# Shaping an antibody Fv against a Vibrio secretion co-chaperone

Target, a Vibrio type III secretion needle protein co-chaperone of the EscE/YscE/SsaE family: MATITELEDRLKADNHGQYKHELEALLELHILALSTRLKQGCEPDIYQRSQVQLDACLASKRVISTLWQRYHKASEQLFTAKS

Starting antibody Fv: VH: EVQLVQSGAEVKKPGSSVKVSCKASGYTFTKYYSHWVRQAPGQSLEWIGYISSDSGGADYNQKFKNRATLTVDNPTNTAYMELSSLRSEDTAFYYCVNTYSLLYYWGQGTLVTVSS VL: DIQLTQSPSTLSASVGDRVTITCRASESLSILFLNFLTWFQQKPGKAPKLLMYADGFLASGVPSRFSGSGSGTEFTLTISSLQPDDFATYYCQQLYSPFRSFGQGTKVEVK

The two are predicted to dock like this:
């Protein structure tokens, strides 16, 4: 299982946002599928697992753009601050 | 409705360069990535690199970094791949692949033949 | 440098057969339950066509007889009842890195 540090390393290497945009899109697919499962109903064990996964997807989506910007927009902010 | 049309087949001598074009039509996306992938006859797919349509920044497979150049002309919605110092091992079908989100649009392929 | 190895390299099958293709990665392609692998279909003389994402999210127009599963380093593509249109070569591709790589392909041919 890849660690959170490995995700950060991948976002650092993503110079032009291609990986970030695909990751966000994949998260959206999972969010939609999990939301649909929870609406339709399922066995209690599956329901709890699905809710944890949905919460993780939503949290990840909130954080990914911010992390990417920290690694790649810092140089833009530095140049802007000098003006 | 989205179409990617690539330039025609090329026959090149070793040591020369080739530039393949890929024109997109039916496109409504404001930001996309153009990937280039090649396939030698009867062989697997090999990723060359990609270029961002809005920033013009590119990343390359390390194998091609010294020989491949990717560019985009946004007014014509055309991407280009140039490969220099050609060798017989570069004989392959070259595909452009435009990606938006998780959607993939492939060109028809361009055969580049490198022969002495 | 993520290497993908498919098995088998060639598979002979008849219409109606259940077909399973495996893709093995040199390192994990999973973060939590998210799997960064896609499947493509290629017919002779044609560009590859996107089939699905690893967790079974089918591309538009792909029939439901196609399914995907797996996590970590091992992923499978399954065709539940092979149709004449399904004789083709299948490739896995990893999305775990911005620097893409493909499996070597699995040719599904008429028995």
């Amino acid at each position: 299982m890849a660690t959170i540090t490995e995700l950060e390393d991948r976002l650092k290497a993503d110079n032009h946002g291609q990986y970030k945009h695909e990751l966000e899109a994949l998260l959206e697919l999972h969010i939609l599928a999990l939301s649909t499962r929870l609406k339709q109903g399922c066995e209690p064990d599956i329901y709890q697992r699905s809710q944890v996964q949905l919460d993780a997807c939503l949290a990840s989506k909130r954080v990914i753009s911010t992390l990417w910007q920290r690694y790649h927009k810092a140089s833009e902010q530095l140049f802007t601050a000098k003006s | 409705e989205v179409q990617l049309v690539q330039s025609g087949a090329e026959v090149k001598k070793p040591g020369s360069s080739v530039k393949v074009s890929c024109k997109a039509s039916g496109y409504t996306f404001t930001k996309y990535y153009s990937h280039w992938v090649r396939q030698a006859p009867g062989q697997s797919l090999e990723w060359i690199g990609y270029i961002s349509s809005d920033s013009g920044g590119a990343d390359y497979n390390q194998k091609f970094k010294n020989r491949a150049t990717l560019t985009v002309d946004n007014p014509t919605n055309t991407a280009y791949m140039e490969l220099s110092s050609l060798r017989s091992e570069d004989t392959a079908f070259y595909y452009c692949v435009n990606t938006y989100s998780l959607l993939y649009y492939w060109g028809q392929g361009t055969l580049v033949t490198v022969s002495s | 440098d993520i290497q993908l190895t498919q098995s088998p390299s060639t598979l002979s099958a008849s219409v109606g057969d259940r077909v399973t293709i495996t893709c093995r990665a040199s390192e994990s392609l999973s973060i939590l339950f998210l799997n960064f692998l896609t499947w493509f279909q290629q017919k002779p003389g044609k560009a590859p066509k996107l089939l699905m994402y690893a967790d079974g999210f089918l591309a538009s127009g792909v029939p439901s007889r196609f399914s995907g599963s797996g996590s970590g380093t091992e992923f499978t593509l399954t065709i539940s009842s092979l149709q004449p249109d399904d004789f083709a070569t299948y490739y896995c591709q990893q999305l775990y890195s911005p620097f893409r790589s493909f499996g070597q392909g699995t040719k599904v041919e008429v028995k």

The site was mostly helical. Target Glu6 and Arg10 lay on one helix, followed by a loop containing His16 and Gly17. The next helix ran from a polar stretch (Gln18, Tyr19, His21, Glu22) into a greasier one (Leu23, Leu26, Leu27, Leu29, His30). At the start, VH mainly met the loop and polar stretch, while VL spanned both helices.

Antibody residues are labelled VH or VL and numbered sequentially along each chain; all others belong to the target. Every structure, and every gain, loss or retention of binding, was computed rather than measured.

## Trial 1

VH L102P replaced a CDR-H3 leucine lying against Glu22, Ala25, Leu26 and Leu29. VL Y96H replaced a CDR-L3 tyrosine that rested on Ala2, Glu6 and Arg10 and hydrogen-bonded to Glu6.

The pair was predicted to stabilize the complex and became the current lead. VH Pro102 only grazed the target, but VL His96 hydrogen-bonded to Arg10 through both backbone and side chain, and VH Ser101 gained a bond to Glu22. These polar contacts may have outweighed the lost packing, though neither replacement was tested alone.

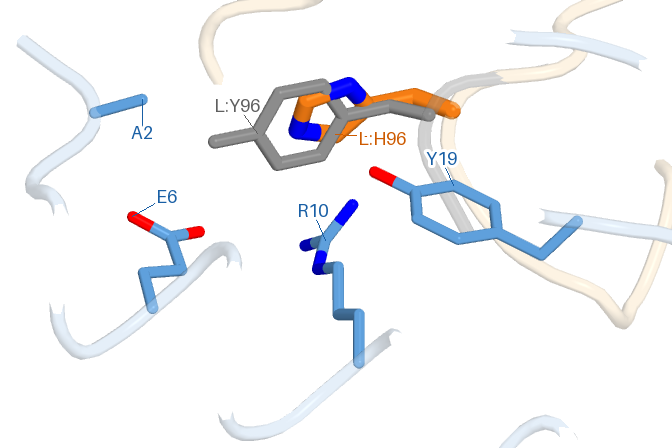
VL Y96H with target Ala2, Glu6, Arg10 and Tyr19, showing the old side chain in gray, the new in orange and the target residues in blue. Only one of the repeated predictions is pictured each time, with dashes for its possible hydrogen bonds; the text goes by what most predictions agree on, which may be fewer bonds.

## Trial 2

VH Y50S removed a CDR-H2 ring from His16 and Gln18, and VH S101Y replaced the serine bonded to His21 and Glu22. VL L95N changed a CDR-L3 leucine that brushed Tyr19 and Glu22.

Predicted binding was essentially unchanged, and the current lead stayed. VH Ser50 hardly reached Gln18, while VH Tyr101 kept the backbone bond to His21 and leaned on Glu22 and Ala25. VL Asn95 hydrogen-bonded to Glu22, so gains and losses plausibly cancelled.

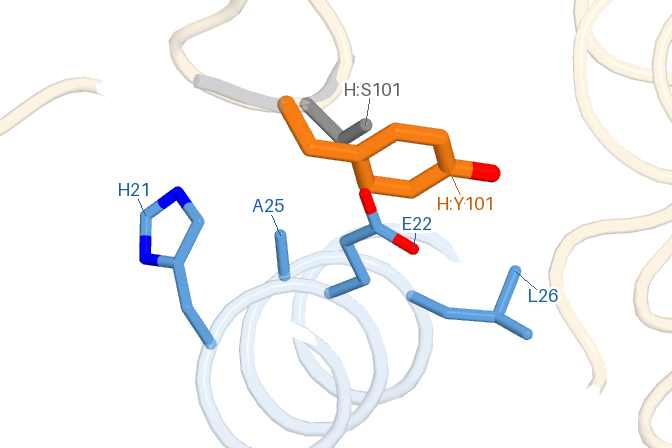
VH S101Y with target His21, Glu22, Ala25 and Leu26.

## Trial 3

VH S101G removed the hydroxyl bonded to Glu22, VL D55A removed a CDR-L2 carboxylate bonded to His30, and VL H96Q replaced the histidine at Arg10.

This was a much poorer predicted binder. VL Gln96 still held Arg10 through a backbone bond, but VH Gly101 made no hydrogen bonds and VL Ala55 lost the target. Neighboring VL packing on Leu26 and His30 also fell away. Losing polar anchors at separate points along the helix probably loosened the fit.

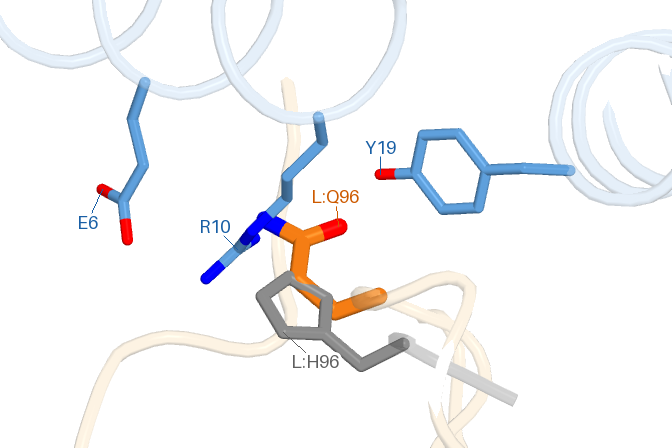
VL H96Q with target Glu6, Arg10 and Tyr19.

## Trial 4

VH G57N added a side chain where CDR-H2 skimmed His16, and VL H96E put an acid in place of the histidine bonded to Arg10.

The combination was computed to be unfavorable. VH Asn57 settled against His16 and VL Glu96 formed a salt bridge with Arg10, but VL Glu27 lost its own bridge to that arginine. The new acid may simply have displaced an existing partner, while some VL packing on Leu26 and His30 was lost.

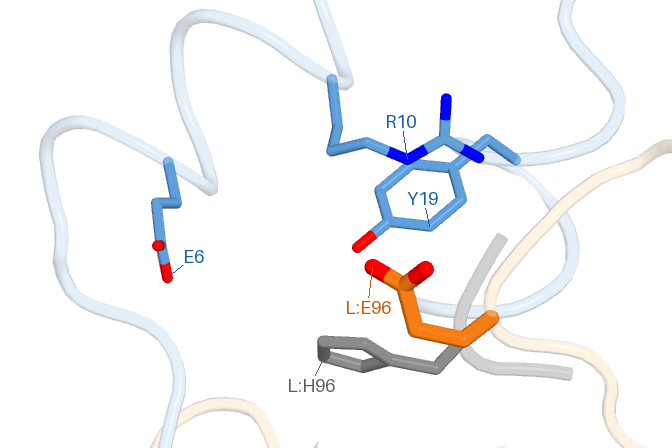
VL H96E with target Glu6, Arg10 and Tyr19.

## Trial 5

VH S52D changed a serine at the edge of His16. VL F33Y altered a CDR-L1 ring resting on His30 and Cys57, and VL F57H a CDR-L2 ring covering Leu26, Leu29 and His30.

Together they were predicted to destabilize the complex greatly. VH Asp52 gained nothing, VL Tyr33 made only glancing contacts, and VL His57 retained just Leu29. Both rings had become more polar, which likely suited this largely hydrophobic surface poorly.

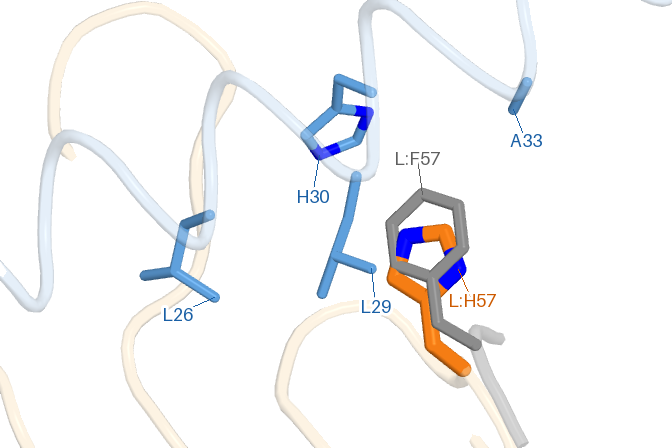
VL F57H with target Leu26, Leu29, His30 and Ala33.

## Trial 6

VH D59H replaced an aspartate that brushed His16, and VH Y100Q a tyrosine lying on His21. VL H96Y restored the original tyrosine in place of the histidine at Arg10.

The result was a far poorer predicted binder, and the model could not place it reliably on the target. With no trustworthy contacts, the cause remained open. VL Tyr96 had been compatible with docking in the starting design, so it was unlikely to be the whole explanation.

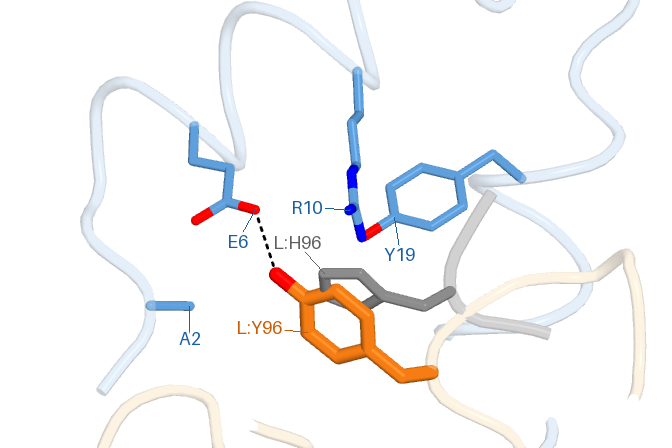
VL H96Y with target Ala2, Glu6, Arg10 and Tyr19.

## Trial 7

VH Y33L replaced a CDR-H1 tyrosine hydrogen-bonded to the backbone of His16, Gly17 and Gln18. VL F57K put a charge in place of the ring over Leu26, Leu29 and His30, and VL P98T changed a proline resting on Tyr19.

The set was computed to be strongly unfavorable, and its docking was too uncertain to interpret. Leucine cannot make the tyrosine's side-chain hydrogen bonds, and lysine is costly to bury among leucines, so either could have contributed.

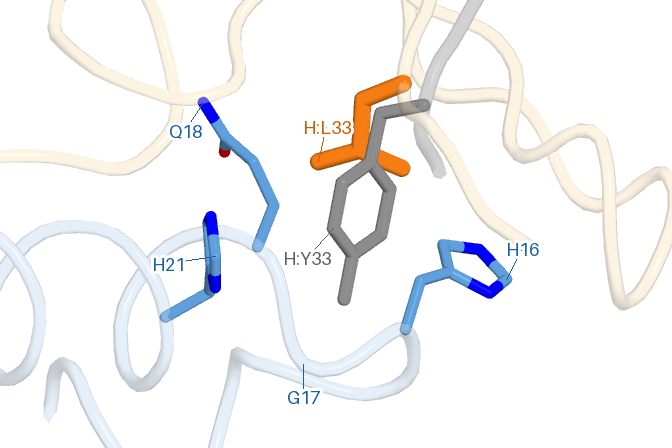
VH Y33L with target His16, Gly17, Gln18 and His21.

## Trial 8

VH Y33W enlarged the ring bonded to the target's loop backbone, VH Y100K replaced the tyrosine on His21, and VL F57L replaced the phenylalanine across Leu26, Leu29 and His30.

Predicted binding came out poorer. VH Trp33 packed against Gly17, Gln18 and His21 but kept only the backbone bond to His16. VH Lys100 found no stable partner, and VL Leu57 no longer reached Leu26. Each position seemed to give up part of its former role.

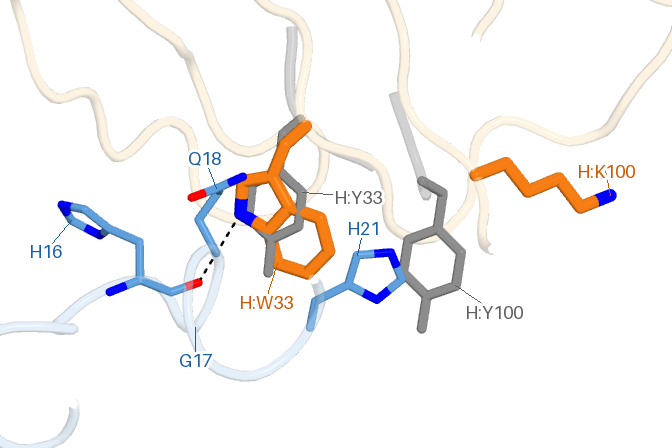
VH Y33W and VH Y100K with target His16, Gly17, Gln18 and His21.

## Trial 9

VH K31D and VH S55T changed residues that only skimmed His16. VL L95R replaced the leucine sitting loosely near Tyr19 and Glu22.

This design was a better predicted binder and became the current lead. VL Arg95 formed a salt bridge with Glu22, and VL His96 gained packing and a hydrogen bond with Tyr19, although VL Arg100 lost its bond to Gln18. Neither VH replacement made a firm contact here. Pairing the target's acid with a positive charge was the likeliest benefit, though it was not isolated.

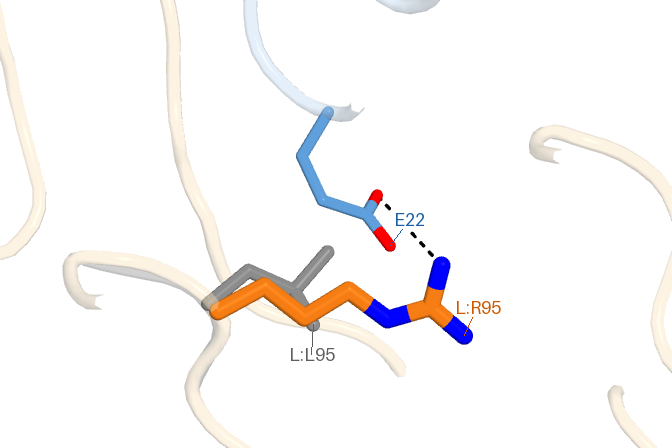
VL L95R with target Glu22.

## Trial 10

VH F29S and VH L103R changed residues with no lasting target contact, while VH S101G again removed the hydroxyl bonded to Glu22.

These replacements were predicted to destabilize the complex. VH Ser29 and VH Arg103 remained unengaged, VH Gly101 merely grazed Ala25, and VL His96 let go of Tyr19. New packing of VH Pro102 on Ala25 and Leu29 apparently did not compensate. Glycine may have loosened CDR-H3, and losing the usually buried VH Phe29 may have unsettled CDR-H1.

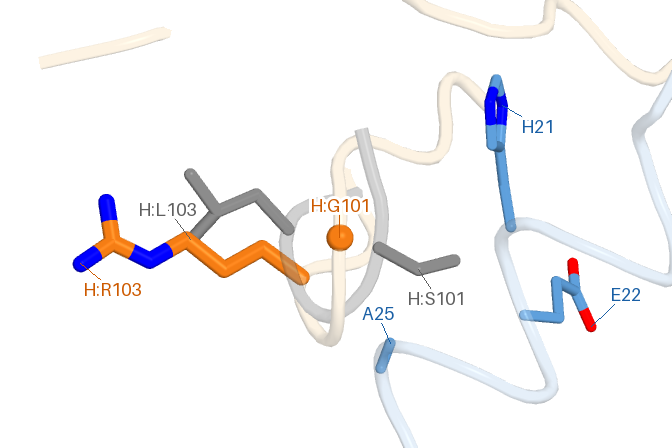
VH S101G and VH L103R with target His21, Glu22 and Ala25.

## Trial 11

VH D54E and VL A59G altered residues without steady target contacts, and VL S30T changed a serine that brushed Glu6.

The variant was a poorer predicted binder. VL Thr30 grazed Ala2, and the other new residues stayed clear. VL His96 again lost Tyr19, but the contacts did not reveal why.

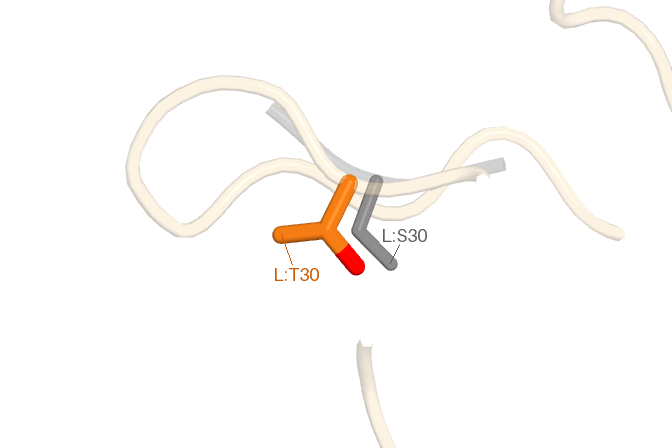
Close-up of VL S30T, with no target residue near enough to be drawn.

## Trial 12

VH S34M was paired with VH D54E; neither original residue had a persistent target contact.

The pair was computed to be unfavorable. Neither new side chain engaged the target. VH Tyr32 and VH Pro102 gained some packing, but VH Ser101 lost its bond to Glu22 and VL His96 its packing on Tyr19. Any effect was presumably indirect, perhaps through the bulkier methionine shifting nearby loops.

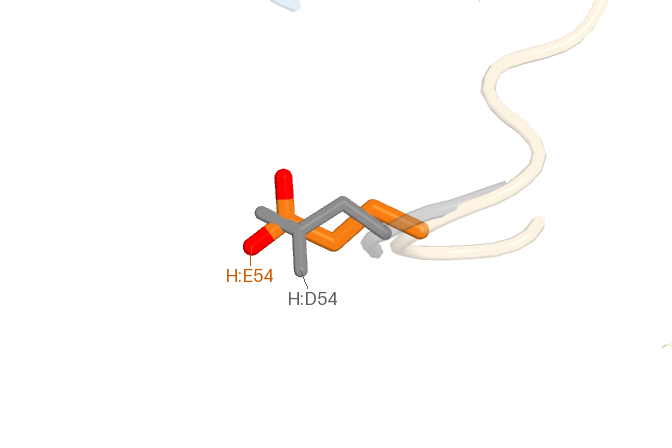
Close-up of VH D54E, with no target residue near enough to be drawn.

## Trial 13

VH D54E, at a position clear of the target, came with VH Y104H, whose tyrosine brushed Glu22. VL F36L shrank a CDR-L1 ring lying on Tyr19, Leu23 and Leu26.

The trio was predicted to stabilize the complex and became the current lead. Neither VH replacement engaged the target, and VL Leu36 retained only Leu23. VL Phe33 exchanged His30 and Gln53 for Leu27, while VL Asp55 gained Leu26. The smaller side chain may have let its neighbors reseat on the leucines, but that was not established. VH Glu54, present in poorer variants too, could not be assigned an effect.

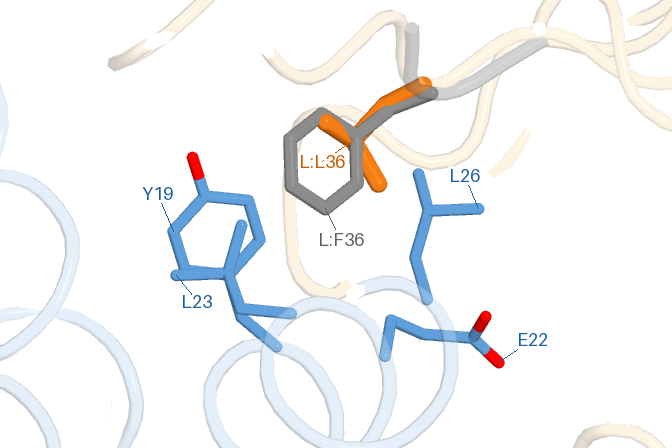
VL F36L with target Tyr19, Glu22, Leu23 and Leu26.

## Trial 14

VL S30L replaced an unengaged serine, and VL F33M the ring on Leu27 and Cys57. VL D55L replaced the aspartate that lay against Leu26 and hydrogen-bonded to His30.

A poorer predicted binder resulted. VL Leu30 only skimmed Ala2, and both VL Met33 and VL Leu55 lost steady contact. VL His96 released Tyr19, and VL Glu27 sat near the like-charged Glu6. Hydrophobicity alone apparently could not substitute for a ring's shape or a polar partner for His30.

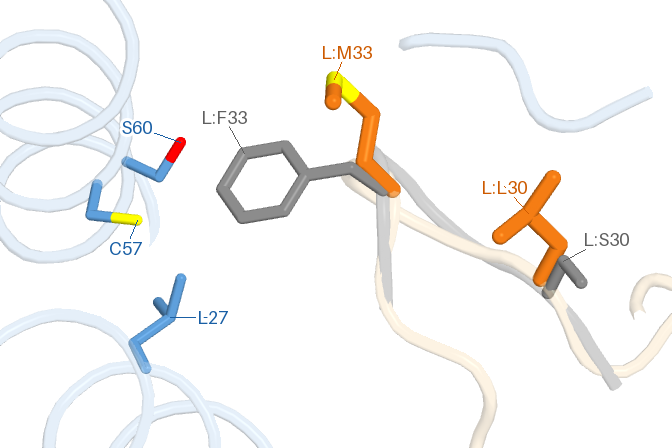
VL F33M and VL S30L with target Leu27, Cys57 and Ser60.

## Trial 15

VH Y33S removed the ring that bonded to the His16 and Gly17 backbone and covered Gln18 and His21. VH Y50T removed another ring from Gln18, and VL I31L changed an isoleucine resting on Glu6 and Leu7.

The computed effect was strongly unfavorable. VL Leu31 spread further, reaching Ala2, Tyr19 and Leu23, but both small VH residues scarcely met Gln18. Since losing VH Tyr50 had been tolerated in trial 2, albeit with other replacements, VH Tyr33 was the likelier major loss.

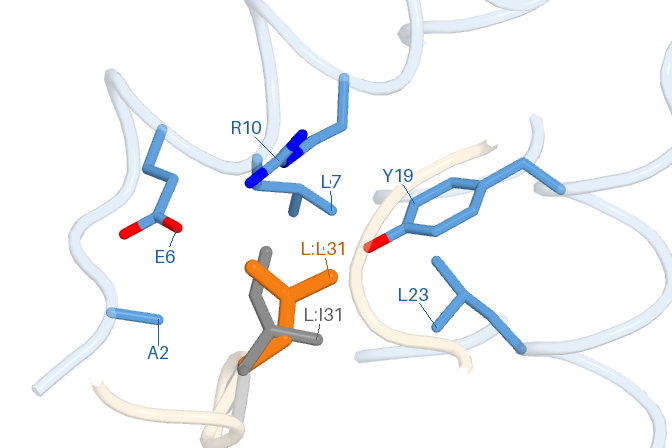
VL I31L with target Ala2, Glu6, Leu7, Arg10, Tyr19 and Leu23.

## The resulting design

The best design was that of trial 13, carrying VH K31D, D54E, S55T, L102P and Y104H, and VL F36L, L95R and Y96H. It was a far better predicted binder than the start, with a confidently modelled interface.

Final sequence: VH: EVQLVQSGAEVKKPGSSVKVSCKASGYTFTDYYSHWVRQAPGQSLEWIGYISSETGGADYNQKFKNRATLTVDNPTNTAYMELSSLRSEDTAFYYCVNTYSPLHYWGQGTLVTVSS VL: DIQLTQSPSTLSASVGDRVTITCRASESLSILFLNLLTWFQQKPGKAPKLLMYADGFLASGVPSRFSGSGSGTEFTLTISSLQPDDFATYYCQQRHSPFRSFGQGTKVEVK

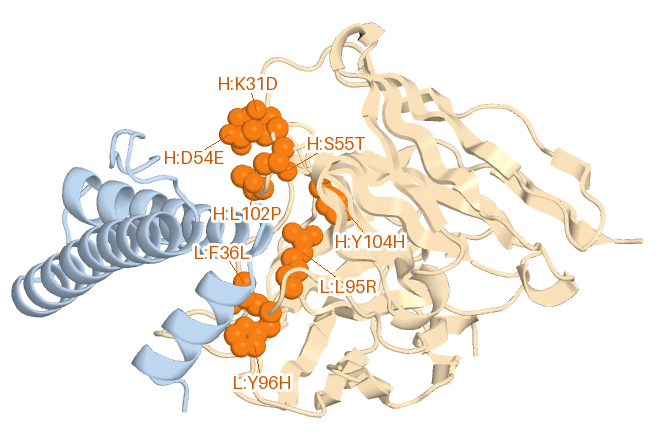
The final complex, with the target in pale blue, the binder in pale orange and the side chains that differ from the start as orange spheres.

## What this target wants

Replacements always came in groups, so preferences at single positions remained inferences. Around the target's loop and polar stretch, the predictions favored aromatics and hydrogen bonders: VH Tyr33 on the His16 and Gly17 backbone, VH His35 at Gln18 and VH Tyr100 on His21. Glu22 was well served by VH Ser101 and the positive charges of VL Arg95 and VL Arg100. VL His96 linked Glu6, Arg10 and Tyr19, with VL Glu27 supplying the acid for Arg10 and VL Pro98 resting on Tyr19.

On the leucine-rich surface, the predictions favored phenylalanines at VL 33 and 57, leucines at VL 34 and 36, and VL Tyr53, with VL Asp55 as the polar partner for His30.

They disfavored designs that replaced VH Tyr33 or VH Tyr100, put glycine at VH 101, made the VL phenylalanines more polar or nonaromatic, stripped the carboxylate from VL 55, or set a competing acid at VL 96.